Designing a minibinder for holo-[acyl-carrier-protein] synthase

The target is bacterial holo-[acyl-carrier-protein] synthase.

Target sequence: MSKIIGVGTDIVEVGRVLKSCEKHSFLNKYYTEAERELIKRRKSCAATNFAGKEAVAKAFGTGFLNCMPEDIEILRDEKGKPYVNLSEKAEKIVKEKGITKIHISLSDTDKLAMAYAVAEGD

Starting binder sequence: MSEKEKTIESIFKWLGANEKIADKLMAAILASAEKGDASKVMAKIYEVLLNAAKEEGSGIDEDDAEDIFLLLPFFSDYIEAFVRNYKNQ

Predicted starting complex, target first:
């Protein structure tokens, strides 16, 4: 039976994130190329993905996390459902912690973006 | 410098801190780590960054500091755990 290794949640102001994303340096630093393409199509994804990365990092439950925000990529499948893609470096870290699945849920209003993440493993 | 200290230093440089600001931040973290008390380390980091943002010639301005403040929580659990566990390493 699998178990919950960790959970994380985050709430961020949409306007605050979008303001920072007006700088190409911020946008290129925090988001992957695939995420930036997603954001071009739907600007609000910058804020929900931001909250999502924070939530996933918290769900890892780690004082030893050696990842940067770009190591946690959040995309949408063909039905619009969010999913988490990890870099090779982040994959090694989650395997060491026994994490086998990361679940994510994103929600937003005009003003707030929120995320909830669950790290599941053995 | 330990691997964990190097990681924290690289985090601050990734956030946009120059060498002098990164040195001040690391000094604040190590002072908290020597006490084994993580309860105020993040507040001290914010204080160092706020002071740097107000100081002419520091290399960051208030807009830079606001972006760092937005990004810093991504790393807070790591920093606090480092401080908490410093004496047991």
């Amino acid at each position: 039976m699998s178990k919950i290794i960790g959970v994380g949640t985050d709430i961020v102001e949409v306007g605050r994130v979008l303001k920072s994303c007006e700088k190409h340096s911020f946008l290129n630093k925090y988001y992957t190329e695939a995420e930036r393409e997603l954001i071009k199509r739907r600007k609000s994804c910058a804020a929900t993905n931001f909250a999502g990365k924070e939530a996933v990092a918290k769900a890892f439950g780690t004082g030893f996390l050696n990842c940067m925000p770009e190591d946690i990529e959040i995309l949408r499948d063909e039905k619009g459902k969010p999913y988490v893609n990890l870099s090779e470096k982040a994959e090694k870290i989650v395997k060491e912690k026994g994490i086998t699945k990361i679940h994510i849920s994103l929600s937003d209003t005009d003003k707030l973006a929120m995320a909830y993440a669950v790290a599941e493993g053995d | 410098m330990s691997e964990k200290e190097k990681t924290i230093e690289s985090i601050f440089k990734w956030l946009g801190a120059n060498e002098k600001i990164a040195d001040k931040l690391m000094a604040a973290i190590l002072a908290s780590a020597e006490k084994g008390d993580a309860s105020k380390v993040m507040a001290k980091i914010y204080e160092v960054l706020l002071n740097a943002a107000k100081e002419e010639g520091s290399g960051i301005d208030e807009d830079d500091a606001e972006d760092i403040f937005l990004l810093l929580p991504f790393f807070s659990d790591y920093i606090e755990a480092f401080v908490r566990n410093y004496k047991n390493q």

All structures and outcomes here are computational predictions, judged at the binding interface rather than measured.

Design 1. Is alanine in place of the binder's Asp67 predicted to compromise binding relative to the parent, the best design so far?

Result: Yes, it compromises predicted binding, and the starting design stays. Asp67, on binder helix 4, forms salt bridges with target Arg16 and Lys23, hydrogen-bonds to Ser20 and rests against Phe26. Alanine only grazes the last two, so losing the carboxylate at this positive patch probably explains the decline.

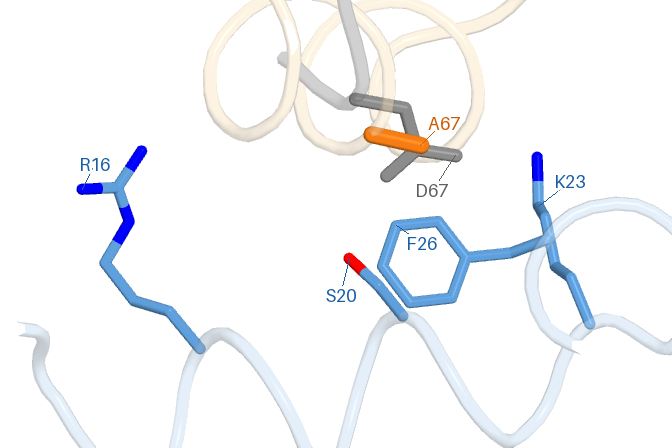
Alanine (orange) in place of Asp67 (gray), with target Arg16, Ser20, Lys23 and Phe26 (blue). Only one of the repeated predictions is pictured each time, with dashes for its possible hydrogen bonds; only those that persist from model to model count as bonds in the text.

Design 2. Is glutamate in place of the binder's Asp63 a predicted upgrade for binding?

Result: No, it's a sideways move, and Asp63 stays. Both acids pair with target Lys23, and glutamate's extra length seems to add little.

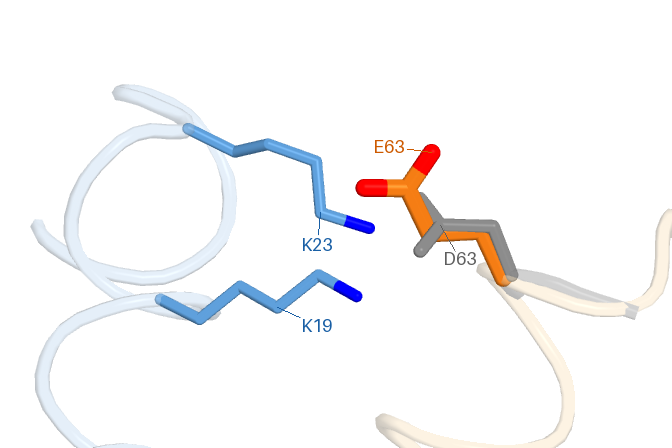
Glutamate in place of Asp63, with target Lys19 and Lys23.

Design 3. Would aspartate in place of the binder's Glu66, with glutamine in place of Ala81, disrupt binding?

Result: No, predicted binding looks undisturbed, and the parent stands. Aspartate keeps a backbone hydrogen bond with target Arg16 but loses the salt bridge, while glutamine gains contact with target Thr62. The effects may cancel, or both may be small.

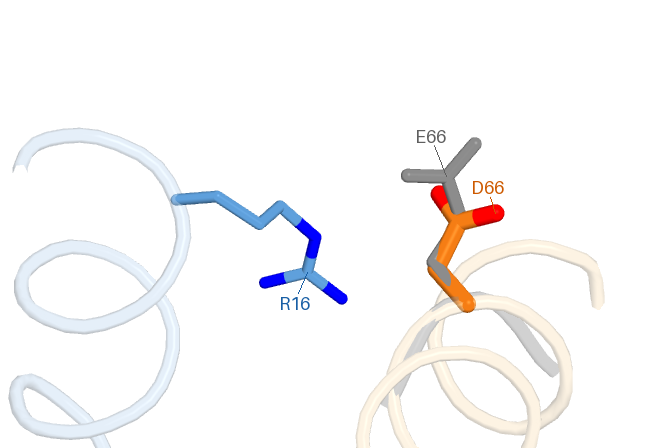
Aspartate in place of Glu66, with target Arg16.

Design 4. What is the predicted effect on binding of threonine in place of the binder's Pro73?

Result: Positive, and this becomes the parent. Proline only brushes target Glu54, whereas threonine hydrogen-bonds to it. That bond probably helps, and removing a proline may also steady helix 4. Nearby contacts shift, with binder Asp64 taking over from Asp63 in pairing with target Lys23.

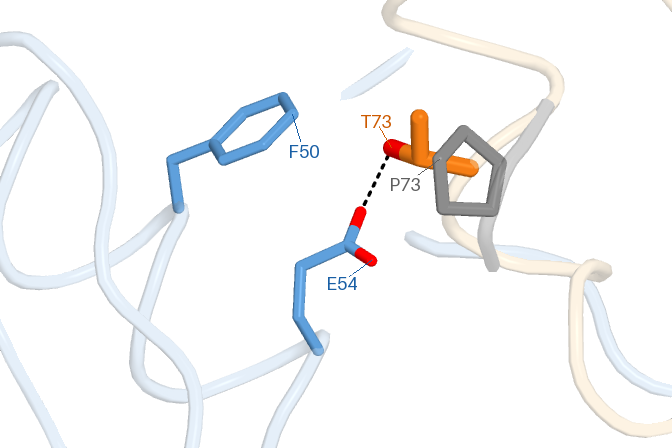
Threonine in place of Pro73, with target Phe50 and Glu54.

Design 5. Which way is valine in place of the binder's Trp14 expected to shift affinity?

Result: Downward; predicted affinity drops sharply, so Trp14 stays. From helix 1, tryptophan lies against target Lys29, Met68 and Pro69 and makes a backbone hydrogen bond with Lys29. Valine reaches only Met68, apparently too small to cover this surface.

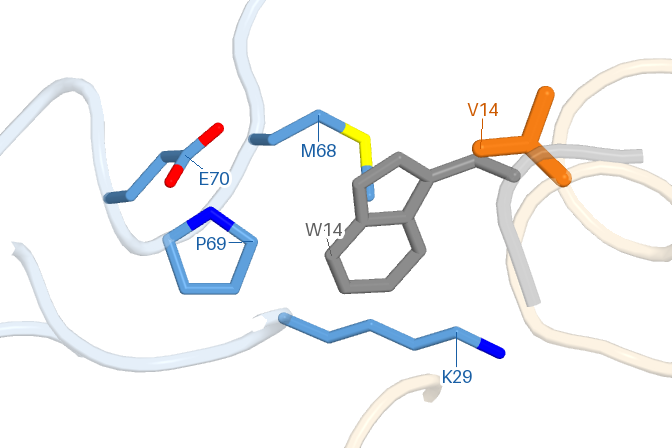
Valine in place of Trp14, with target Lys29, Met68, Pro69 and Glu70.

Design 6. Where does a binder with proline in place of Asp63 and aspartate in place of Glu66 land relative to the parent?

Result: Far below it in the predictions, and both are dropped. Asp63 had little target contact, while Glu66 paired with target Arg16. The variant cannot be placed reliably, so its contacts are unknown. Since Asp66 was tolerated in design 3, proline distorting helix 4 is a plausible but unproven cause.

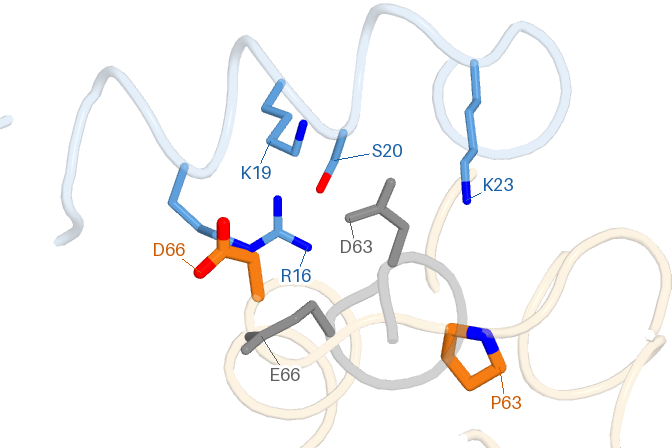
Proline in place of Asp63 and aspartate in place of Glu66, overlaid on the parent's pose, with target Arg16, Lys19, Ser20 and Lys23.

Design 7. Does asparagine in place of the binder's Asp67, with valine in place of Phe74, compromise binding?

Result: Yes, predicted binding suffers badly, and the parent stands. No trustworthy pose emerges. Asparagine lacks the charge behind Asp67's salt bridges, and valine lacks the ring that nestled among target Lys53, Ala57, Met68, Pro69 and Ile72. Either loss could contribute.

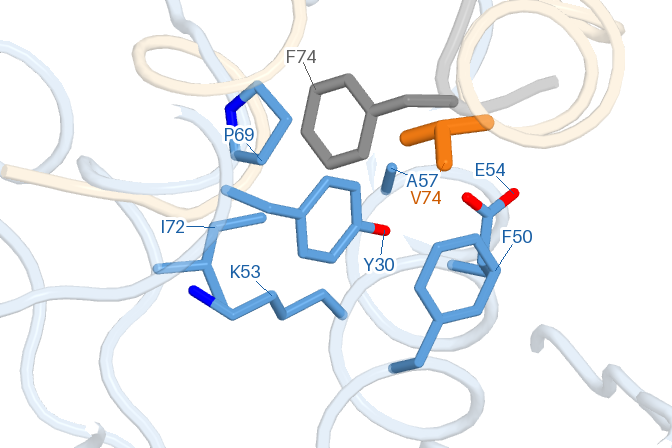
Valine in place of Phe74, overlaid on the parent's pose, with target Tyr30, Phe50, Lys53, Glu54, Ala57, Pro69 and Ile72.

Design 8. Is phenylalanine in place of the binder's Leu71, with asparagine in place of Tyr78, an upgrade?

Result: No, it's a predicted sideways move, and neither is kept. Phenylalanine meets target Phe26, Lys29 and Tyr30, as leucine did. Asparagine retains tyrosine's contact with target Leu65, adds Thr62 and hydrogen-bonds to the backbone of Gly63 and Phe64. Added contacts need not bring a net gain.

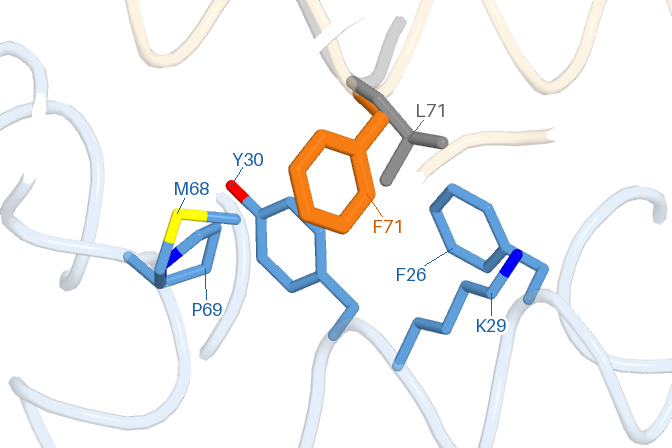
Phenylalanine in place of Leu71, with target Phe26, Lys29, Tyr30, Met68 and Pro69.

Design 9. What is the predicted effect on binding of tyrosine in place of the binder's Leu15, with glutamine in place of Asp77?

Result: Negative, so the parent stands. Both positions go from glancing to firmer contact, tyrosine with target Lys29 and Pro69, glutamine with target Lys58. However, binder Trp14, Asp67 and Leu71 lose their packing against target Pro69, Phe26 and Lys29 respectively. The bulky tyrosine may crowd its neighbours, though its effect is not isolated.

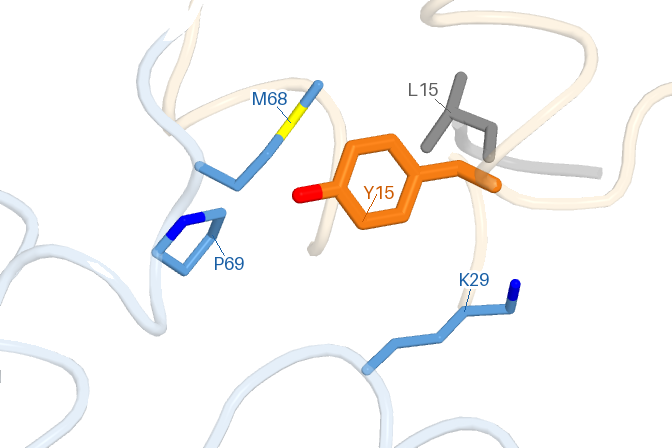
Tyrosine in place of Leu15, with target Lys29, Met68 and Pro69.

Design 10. Which way does alanine in place of the binder's Asp67, with lysine in place of Leu71, shift affinity?

Result: Neither way; predicted affinity is about unchanged, and neither is kept. Both positions retain only their contact with target Phe26. Elsewhere, binder Asp61 pairs with target Lys23 and binder Phe69 meets target Arg16, which may compensate, although the Asp61 bridge also appeared in design 1 without rescuing it.

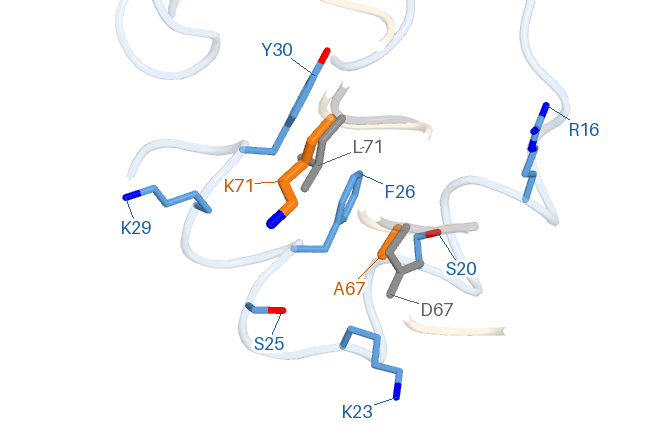
Alanine in place of Asp67 and lysine in place of Leu71, with target Arg16, Ser20, Lys23, Phe26, Lys29 and Tyr30.

Design 11. Where does a binder with alanine in place of Leu15 and tyrosine in place of Phe69 land relative to the parent?

Result: Above it in the predictions, and both carry forward. Position 15 skims target Lys29 before and after, and position 69 shows no consistent target contact in this comparison. The contacts do not explain the gain.

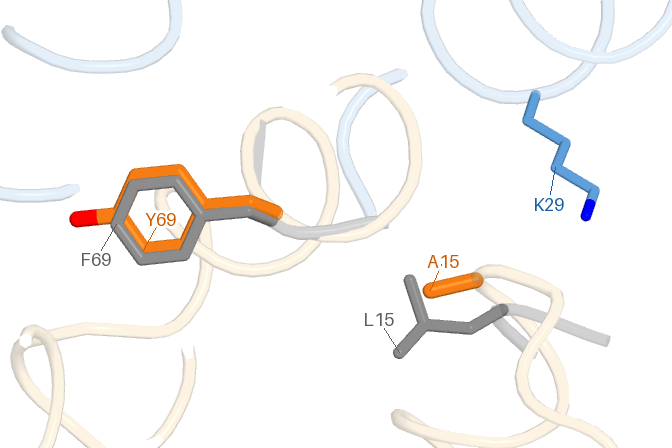
Alanine in place of Leu15 and tyrosine in place of Phe69, with target Lys29.

Design 12. Does glutamine in place of both Trp14 and Glu66 in the binder compromise binding?

Result: Yes, predicted binding is far weaker, and both are dropped. Gln14 keeps target Met68 but loses Lys29 and Pro69, while Gln66 lets go of target Arg16. The loss at position 14 echoes design 5, though both mutations may contribute.

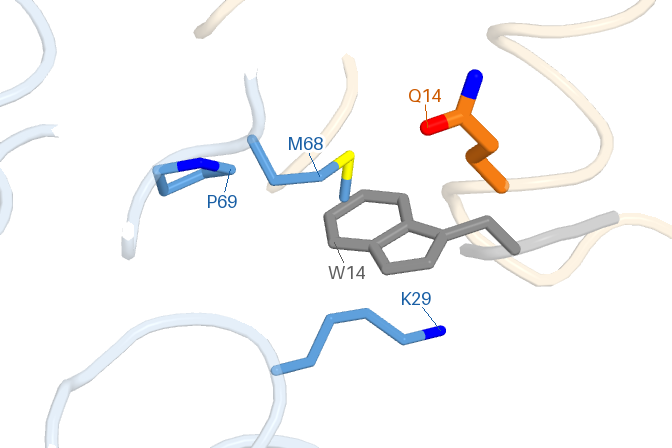
Glutamine in place of Trp14, with target Lys29, Met68 and Pro69.

Design 13. Is tyrosine in place of the binder's Leu71, with leucine in place of Phe74, an upgrade?

Result: No, it's a large predicted downgrade, and the parent stands. Tyr71 keeps the same partners, but Leu74 loses target Tyr30, Phe64, Met68 and Ile72. This suggests that leucine underfills a largely hydrophobic pocket, without ruling out a cost from tyrosine.

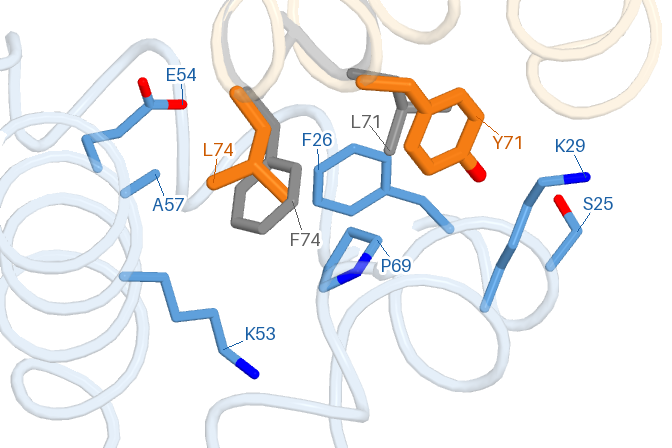
Tyrosine in place of Leu71 and leucine in place of Phe74, with target Phe26, Lys29, Lys53, Glu54, Ala57 and Pro69.

Design 14. Would alanine in place of the binder's Asp67, with glutamate in place of Asp77, disrupt binding?

Result: No, it enhances predicted binding, and both carry forward. Alanine gives up aspartate's polar contacts but still touches target Phe26. The longer glutamate settles against target Lys58, where its negative charge may help, and binder Asp64 gains packing against target Lys23. Alanine alone hurt in design 1, so its companion mutation or the changed parent probably matters.

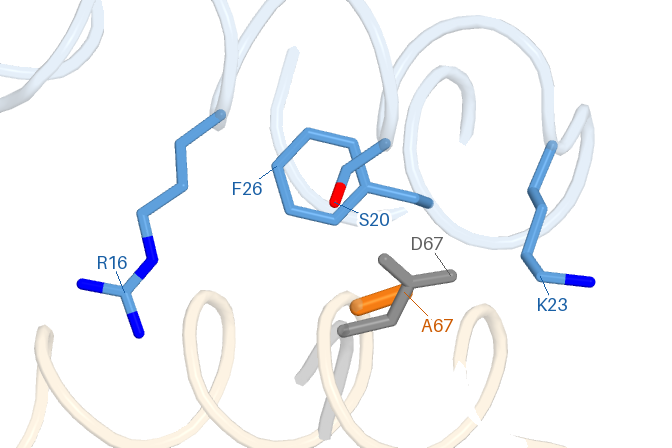
Alanine in place of Asp67, with target Arg16, Ser20, Lys23 and Phe26.

Design 15. What is the predicted effect on binding of glutamine in place of the binder's Asp63, with phenylalanine in place of Leu71?

Result: Negative, and neither is kept. Glutamine hydrogen-bonds to the backbone of target Lys19 and leans on Lys23, both of which aspartate only grazed, while binder Asp64 loses its packing against Lys23. Phenylalanine keeps leucine's partners. Losing a negative charge near these lysines may matter, but the cause is unclear.

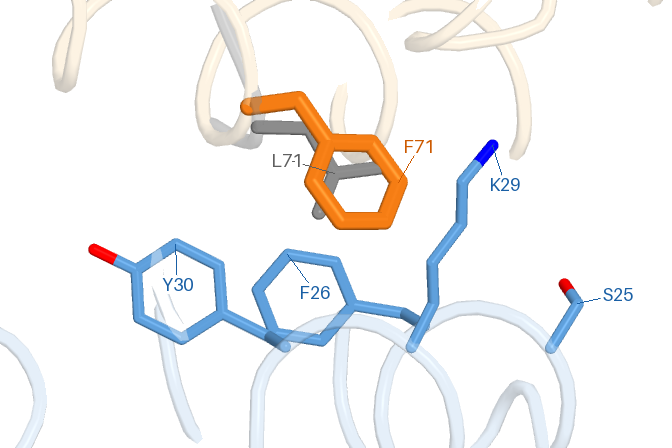
Phenylalanine in place of Leu71, with target Ser25, Phe26, Lys29 and Tyr30.

Design 16. Which way does serine in place of the binder's Leu70, with lysine in place of Thr73, shift affinity?

Result: Downward; predicted affinity falls steeply, and the parent stands. Serine hydrogen-bonds to target Ser20 but loses Arg16 and offers Phe26 and Phe50 less nonpolar surface. Lysine forfeits the hydrogen bond to target Glu54. Both losses plausibly contribute.

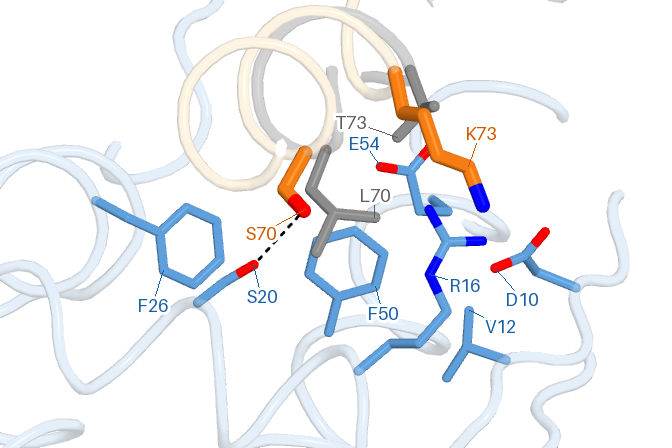
Serine in place of Leu70 and lysine in place of Thr73, with target Asp10, Val12, Arg16, Ser20, Phe26, Phe50 and Glu54.

The best overall is design 14, predicted to bind far better than the start. It carries alanine in place of Leu15 and Asp67, tyrosine in place of Phe69, threonine in place of Pro73 and glutamate in place of Asp77.

Final binder sequence: MSEKEKTIESIFKWAGANEKIADKLMAAILASAEKGDASKVMAKIYEVLLNAAKEEGSGIDEDDAEAIYLLLTFFSEYIEAFVRNYKNQ

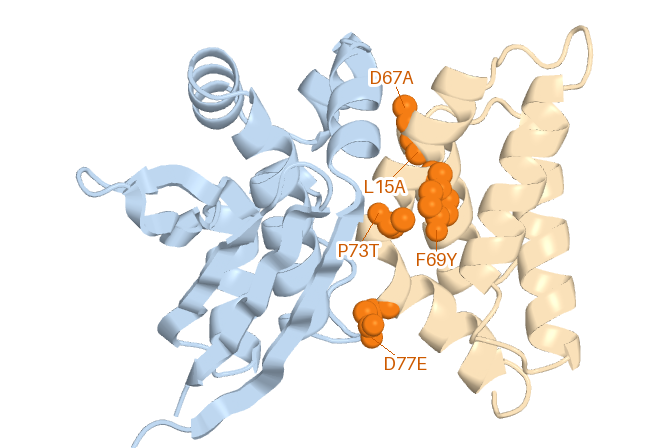
The final complex, with the target pale blue, the binder pale orange and side chains that differ from the start as orange spheres.

The predictions favor large aromatic anchors at two binder positions: Trp14 across target Lys29, Met68 and Pro69, and Phe74 in the pocket around target Ala57 and Ile72. They also favor hydrophobic Leu70 against target Phe26 and Phe50, and a hydrogen-bonding Thr73 facing target Glu54.

Around this core, the favored binder sets acidic Asp64, Glu66 and Glu77 against target Lys23, Arg16 and Lys58 respectively. Binder positions 71 and 78 appear more forgiving, position 67 depends on context, and Ala15 and Tyr69 are supported only as a pair. The predictions argue against shrinking Trp14 and, less directly, against shrinking Phe74, making Leu70 small and polar, or placing proline in helix 4.